The binder, a nanobody, covers a surface of the DUF2622 domain-containing protein made up of one face of a helix, a short stretch of strand and the neighbouring loops, where aromatic side chains lie among polar and charged ones.

Target sequence: MSKYIVRVELRDSESADYNELHEKMNAFGFYRFAKFTGSDDFYNLPDAEYMFYGTKATETVSYVGHLAKNVAEKIRKNPKVVVTEVKDLFQLGLDKF

Starting binder: QVQLVESGGGLVQPGGSLRLSCAASGFTFSLHGMNWVRQPPGKGLEWVSGITLDGDHTTYADSVEGRFTIIRDNDKKMVYLQMTSLKTEDTAVYYCARYSASSRHKGESHEGQGTQVTVSS

In silico complex, binder last:
């Protein structure tokens, strides 16, 4: 199982667009929370970040990036997307789920 | 207009099984991911499981993985949680939600009354 942190920034957006983004991203398996090393609790990710759990060999960094971009483009054109495959996650100051 | 109605909870002994149901109406069900969240007595909400709009991708909290299964039926507008090997720590009110529910995020809250699951030793 691969873990991806995905950051999405919409262009020319309004705050309501991010509410819609979070819903649409969740529909495709992008979660606004994650589990971090040293705790059994889930924590809410910083704004515009998502966790995606890759369970298939086809779910590579580029696949996840194109999926996220396609979802975000339903709201605003040409969104900024960065995808990072992570081994481990550490946080300070995040709010619990 | 949007309604999510949970059912199937009850009293069960440790090691037992239950199947929770969630009936959805008032929105285009097949365009949303669905989630189960729970609230143990005197605690905040915990995310349990999520399923993508087409059911192709499922994810579970570590505490329930291998014991719980999330299933959806888009034709019937239903989502289910099949629970097995129940433990006392699974005691909670269970809710289905269209978002990954979080007490910190608007639009990520549950919308139904929930269904009580009690696992008593």
């Amino acid at each position: 199982m691969s873990k991806y942190i995905v950051r999405v920034e919409l262009r020319d957006s309004e705050s309501a667009d991010y509410n819609e983004l979070h819903e649409k991203m969740n529909a495709f398996g992008f979660y606004r929370f994650a589990k971090f090393t040293g705790s059994d609790d889930f924590y809410n990710l910083p704004d515009a970040e998502y966790m995606f759990y890759g369970t298939k060999a086809t779910e590579t960094v580029s696949y996840v990036g194109h999926l996220a971009k396609n979802v975000a483009e339903k709201i605003r054109k040409n969104p900024k997307v960065v995808v990072t495959e992570v081994k481990d996650l550490f946080q300070l100051g995040l709010d619990k789920f | 207009q949007v309604q999510l109605v949970e059912s199937g909870g009850g009293l069960v002994q440790p090691g037992g099984s239950l199947r929770l149901s969630c009936a959805a109406s008032g929105f285009t069900f097949s365009l949303h991911g669905m989630n189960w969240v729970r609230q143990p007595p005197g605690k905040g909400l915990e995310w349990v499981s999520g399923i993508t709009l087409d059911g192709d991708h499922t994810t579970y909290a570590d505490s329930v993985e291998g014991r719980f299964t999330i299933i959806r039926d888009n034709d019937k507008k239903m989502v289910y949680l099949q629970m097995t090997s129940l433990k006392t720590e699974d005691t909670a009110v269970y809710y289905c939600a269209r978002y990954s529910a979080s007490s910190r995020h608007k639009g990520e809250s549950h919308e139904g009354q929930g269904t009580q699951v009690t696992v008593s030793s």

All structures and outcomes here are computed, and none has been confirmed by experiment. Residues are numbered sequentially along each chain, without an antibody numbering scheme, and belong to the binder unless marked as the target's. Each candidate is built on the incumbent, the best design so far, and compared with it.

## Candidate 1: position 57

The change is H to Y at position 57, where histidine rests against target Y53 and hydrogen-bonds to its backbone. Against the target, this variant shows a predicted loss in affinity.

Tyrosine lies against target F52 and E59 instead. The backbone bond disappears, as do the contacts of H32 with target E23 and the salt bridge from D56 to target K56, suggesting that the larger ring unsettles the fit. H57 stays.

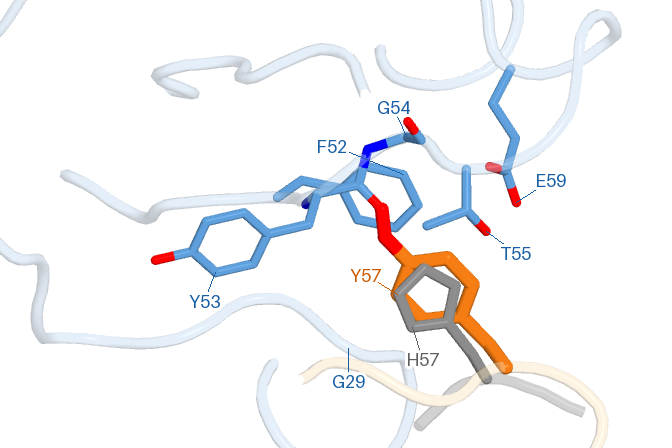
H to Y at position 57 near target F52, Y53 and E59, with the old side chain gray, the new one orange and target residues blue. Throughout, dashed lines are the polar contacts of just the one model drawn; the discussion ignores those that don't recur across predictions.

## Candidate 2: positions 33 and 52

This candidate combines G to F at position 33 with T to M at position 52. Glycine grazes target N26 and A27, while threonine sits against target A27 and F28. Given both changes, predicted binding drops sharply.

The binder cannot be placed with confidence. Crowding against the helix is plausible, though this pair cannot show which change is responsible. Neither is kept.

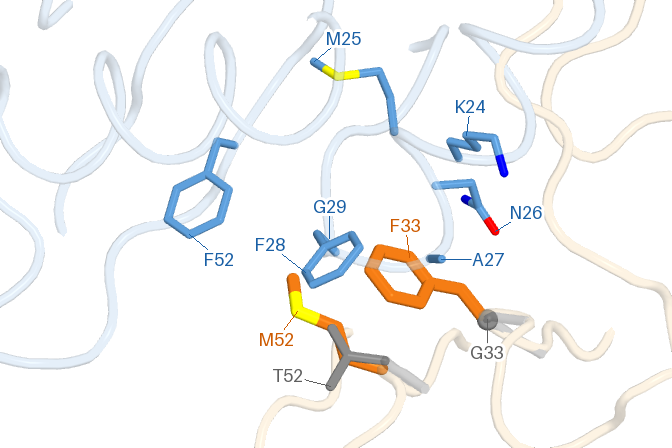
G to F at position 33 and T to M at position 52, laid onto the incumbent's pose near target N26, A27 and F28.

## Candidate 3: position 106

K to G at position 106 removes a lysine that has no consistent contact with the target. The prediction for this change is favorable.

Glycine makes no consistent contact either, but Y99 gains one with target H22, and hydrogen bonds involving backbone form from A101 to target E23 and from D56 to target K56. H32 loses its hold on target E23. Glycine may let the binder's long loop settle into a better shape. This candidate becomes the incumbent.

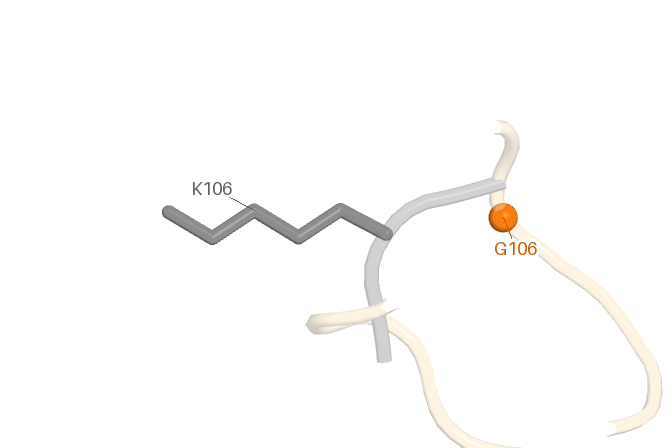
K to G at position 106, with no target residue near enough to draw.

## Candidate 4: position 52

T to H at position 52 replaces the threonine lying against target A27 and F28. The result is a large computed loss in affinity.

No reliable pose emerges. The end of the target helix probably leaves room for a compact side chain but not for a ring. T52 stays.

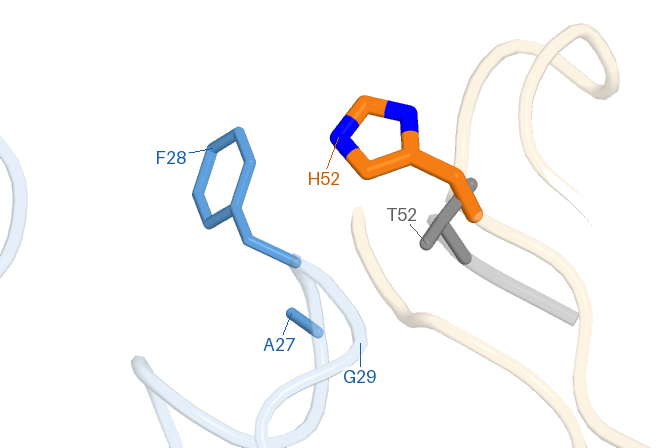
T to H at position 52 beside target A27, F28 and G29.

## Candidate 5: position 99

The change is Y to N at position 99, whose ring spans target H22, E23, N26 and R32. Modelled binding drops.

Asparagine only brushes target N26. The binder shifts, and although N35 gains a hydrogen bond to target N26, A101 loses its contact with target N19 and its backbone bond to target E23. A small amide apparently cannot replace the ring's broad surface. Y99 stays.

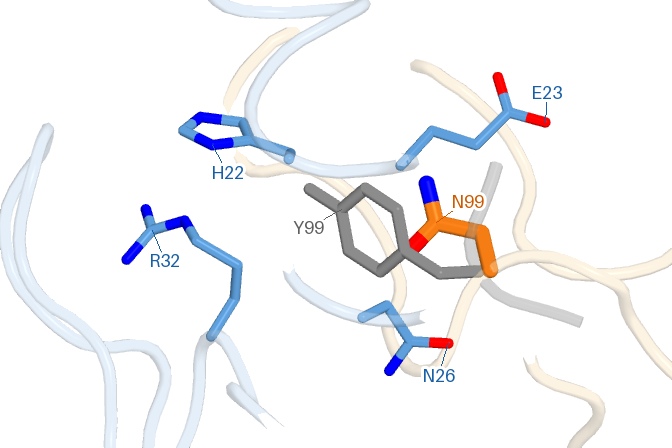
Y to N at position 99 among target H22, E23, N26 and R32.

## Candidate 6: position 33

G to V at position 33 adds a branched side chain where glycine lightly touches target N26 and A27. The predicted effect is strongly unfavorable.

There is no trustworthy pose to inspect. The binder's backbone likely approaches the helix too closely to admit valine, which would also fit the result for the pair containing phenylalanine. G33 stays.

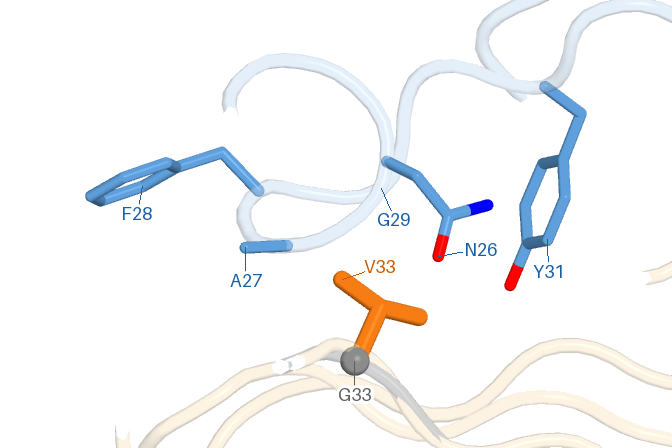
G to V at position 33, laid onto the incumbent's pose near target N26, A27 and Y31.

## Candidate 7: position 53

The change is L to P at position 53. Leucine covers target A27 and F28, and its backbone hydrogen-bonds to that of target A27. This variant shows a large predicted loss in affinity.

The binder's placement becomes uncertain. Proline lacks an amide hydrogen and restricts the chain, so it may break the backbone pairing as well as reduce the nonpolar contact. L53 stays.

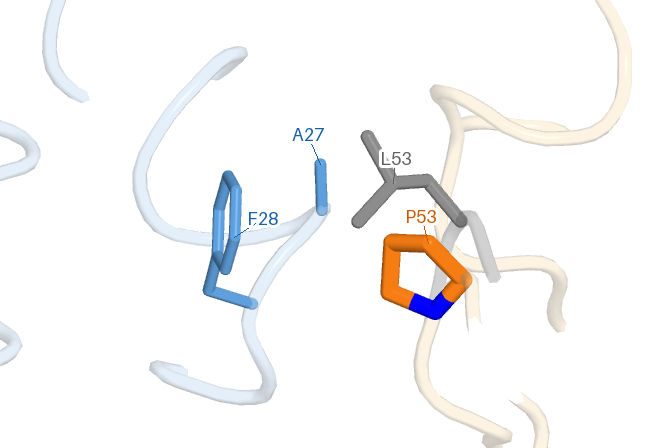
L to P at position 53 beside target A27 and F28.

## Candidate 8: position 99

Y to A at position 99 removes the ring that lies across target H22, E23, N26 and R32. Binding is expected to drop.

Alanine reaches only target N26, the pose moves, and A101 loses its contacts with target N19 and E23. Since asparagine behaves similarly, tyrosine probably both covers the helix and holds the adjoining loop in place. The incumbent stands.

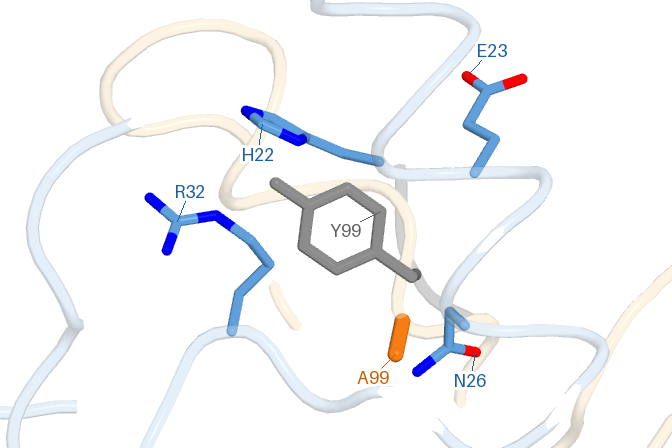
Y to A at position 99 among target H22, E23, N26 and R32.

## Candidate 9: position 51

I to G at position 51 removes a side chain from a residue in only marginal contact with target Y31. The computed effect is favorable.

Glycine's contact is just as marginal. Elsewhere, H32 meets target E23 again, R104 gains a backbone hydrogen bond to target N44, and H105 settles against target F97. W47 loses target Y31, Y99 loses target R32, and D56 loses its backbone bond to target K56. The benefit seems indirect, and this exchange of contacts does not clearly explain it. The new incumbent carries G51 and G106.

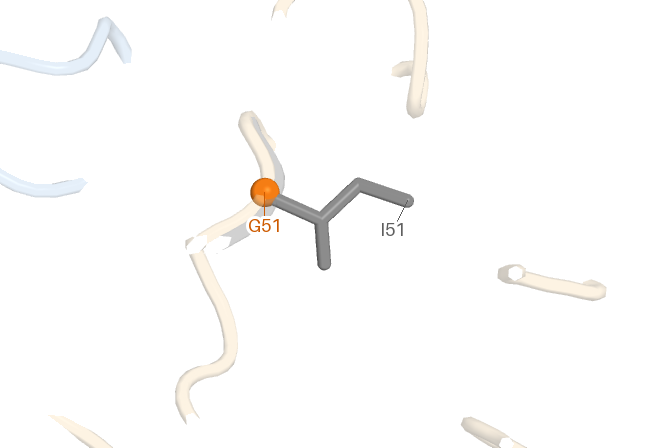
I to G at position 51, with no target residue near enough to draw.

## Candidate 10: positions 98 and 106

R to Y at position 98 comes with G to R at position 106. R98 forms a salt bridge with target E23, and the backbone of G106 hydrogen-bonds to target N44. Together the changes give a large modelled loss in affinity.

Neither new residue keeps a stable contact. R104 loses target N44 and H105 loses target F97, while N35, W47 and A101 gain contacts with target N26, Y31 and E23, respectively. The missing charge pair, a disturbed loop or both could be responsible. Neither change is kept.

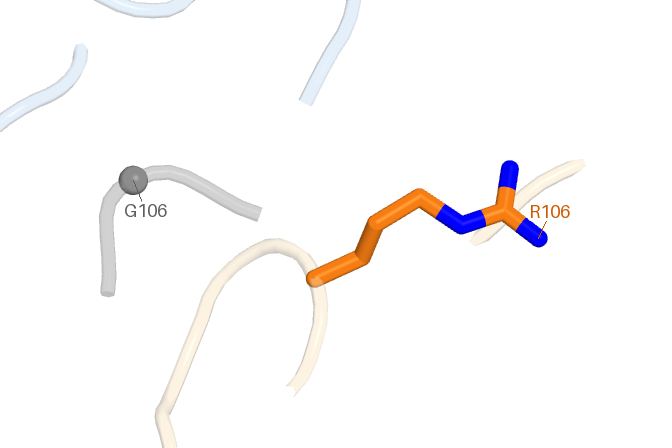
G to R at position 106, with the incumbent laid onto the new pose and no target residue near enough to draw.

## Candidate 11: position 56

D to Q at position 56 replaces an aspartate that now only skims target K56. Predicted binding stays about level.

Q56 makes a hydrogen bond involving backbone with that lysine. Such a bond may offer little over bonding to water, and the negative charge seems dispensable here. The incumbent keeps D56.

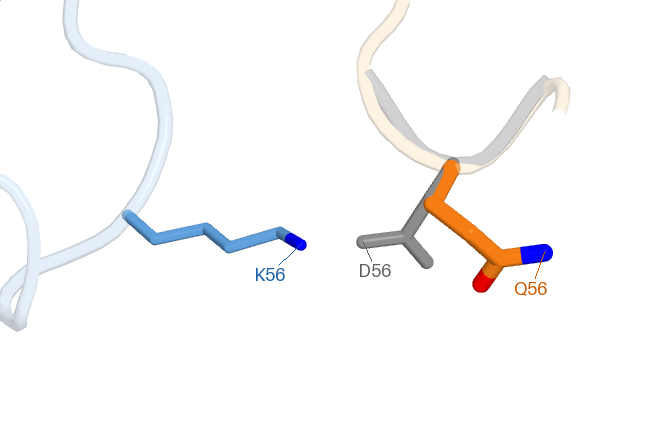
D to Q at position 56 beside target K56.

## Candidate 12: position 106

The change is G to E at position 106, where glycine's backbone bonds to target N44. The prediction is strongly unfavorable.

Glutamate merely grazes target R32. Both backbone bonds to target N44 go, along with the contacts of H105 with target F97 and A101 with target N19. New contacts with target N26 and Y31 do not compensate. Designs with lysine, arginine or glutamate here all trail their glycine counterparts, which points to bulk or backbone shape more than charge. G106 stays.

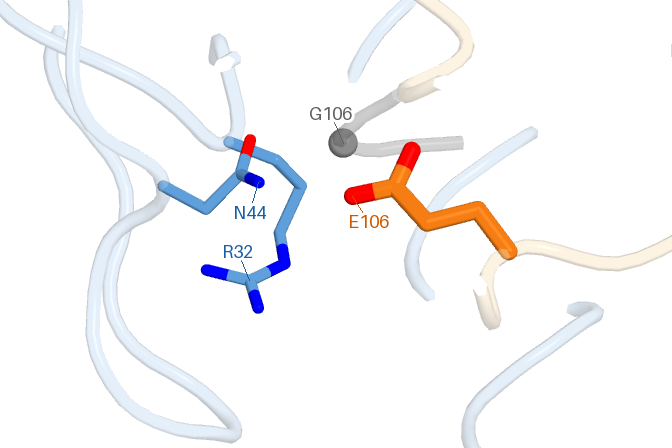
G to E at position 106 near target R32 and N44, with the incumbent laid onto the new pose.

## Candidate 13: positions 31 and 108

L to E at position 31 comes with E to M at position 108. Leucine scarcely reaches target A27, while E108 hydrogen-bonds to target N26 and lies against target F33 and F97. With this pair, predicted affinity shows a gain.

E31 remains peripheral, and M108 keeps both aromatic contacts without the hydrogen bond. W47 regains target Y31, T59 hydrogen-bonds to that same tyrosine, and V37 loses target F97. Methionine plausibly suits the phenyl rings better than a carboxylate does, but neither change is tested alone. Both enter the incumbent.

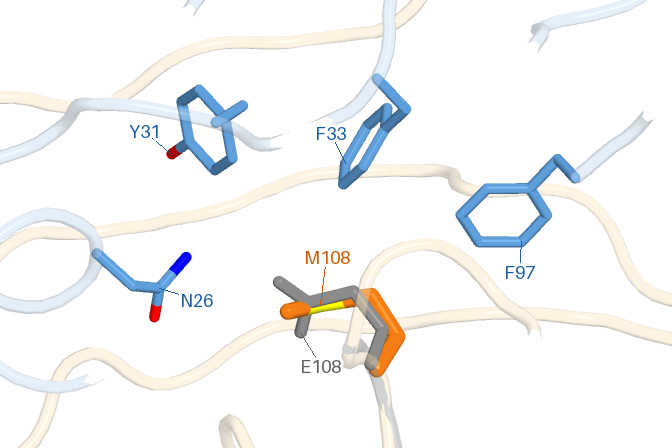
E to M at position 108 among target N26, Y31, F33 and F97.

## Candidate 14: position 57

H to Y at position 57 returns on the current incumbent, where histidine touches target F52 and hydrogen-bonds to target E59 and the backbone of target Y53. Computed binding drops.

Tyrosine keeps the backbone bond and contacts target G29, F52 and E59, but the hydrogen bond to target E59 is gone, as is that from R104 to target N44. In both backgrounds, the smaller histidine ring seems to fit this polar site better. H57 stays.

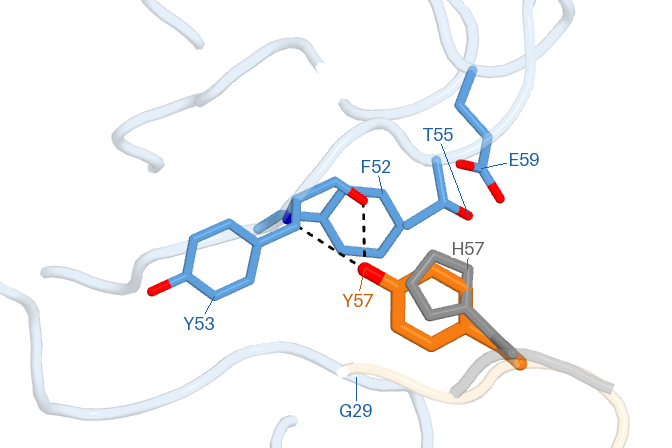
H to Y at position 57 near target G29, F52, Y53 and E59.

## Candidate 15: position 105

H to L at position 105 replaces a ring that rests on target F97. The modelled effect is unfavorable.

Leucine makes only glancing contact with target N44 and F97, and L45 also loses target F97. A flat ring may meet that phenylalanine better than a branched side chain. H105 stays.

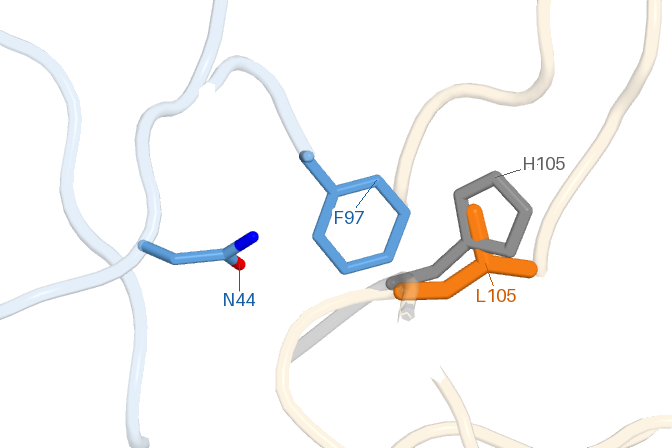
H to L at position 105 beside target N44 and F97.

## Candidate 16: positions 53 and 105

This candidate joins L to P at position 53 with H to L at position 105. L53 covers target A27 and F28 and shares a backbone bond with the former, while H105 touches target F97. The variant shows a large predicted loss in affinity.

Proline contacts only target A27, without the bond, while L105 does reach target F97. H32 loses target E23, and T52 loses target A27. The single changes suggest that proline accounts for more of the loss. Neither is kept.

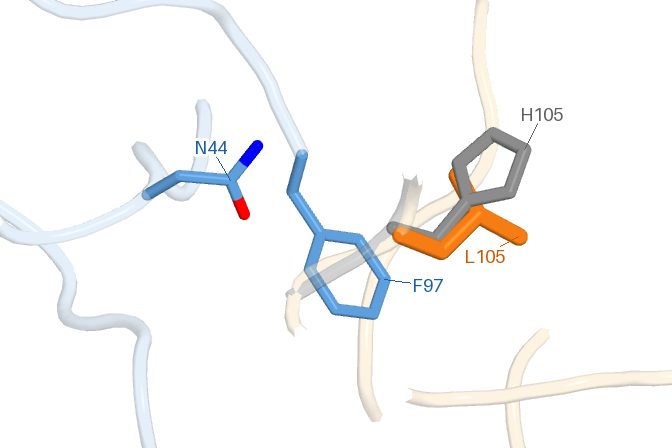
H to L at position 105 in the paired variant, beside target N44 and F97.

## The resulting design

Candidate 13 is the best overall, carrying L to E at position 31, I to G at position 51, K to G at position 106 and E to M at position 108. It ranks far above the start, with a confidently predicted interface.

Final binder: QVQLVESGGGLVQPGGSLRLSCAASGFTFSEHGMNWVRQPPGKGLEWVSGGTLDGDHTTYADSVEGRFTIIRDNDKKMVYLQMTSLKTEDTAVYYCARYSASSRHGGMSHEGQGTQVTVSS

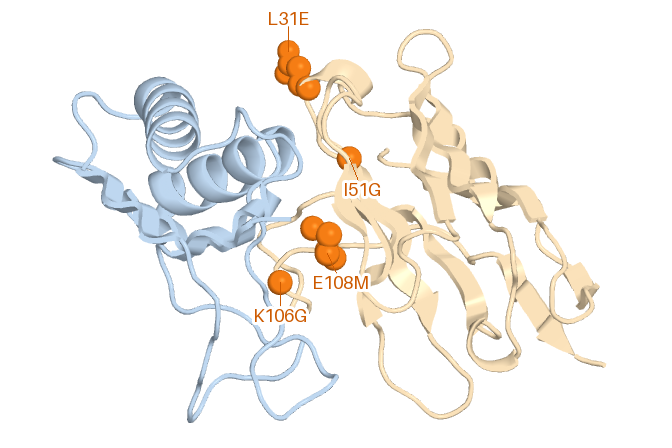
The whole final complex, with the target pale blue, the binder pale orange and the side chains that differ from the start as orange spheres.

## What the predictions favor

Along the target helix, the predictions favor a close fit: glycine at 33, compact threonine at 52, and leucine at 53 with its backbone paired to target A27. Position 99 prefers a broad tyrosine ring across target H22, E23 and N26. H32 and R98 supply polar partners for target E23, though neither is changed alone. At the strand, histidine is preferred at 57, bonding to the backbone of target Y53 and to target E59.

The target's aromatic loop residues Y31, F33, F42 and F97 are met by W47, with support from L45, A61, M108 and the H105 ring. M108 is favored only as tested, together with E31. Glycine is preferred at 106, where the binder's loop bonds to target N44, and at 51 for less clear reasons. Position 56 tolerates glutamine.

The predictions argue most strongly against added bulk at 33 or 52, proline at 53 and a long charged side chain at 106. They also disfavor small residues at 99, tyrosine at 57 and leucine at 105.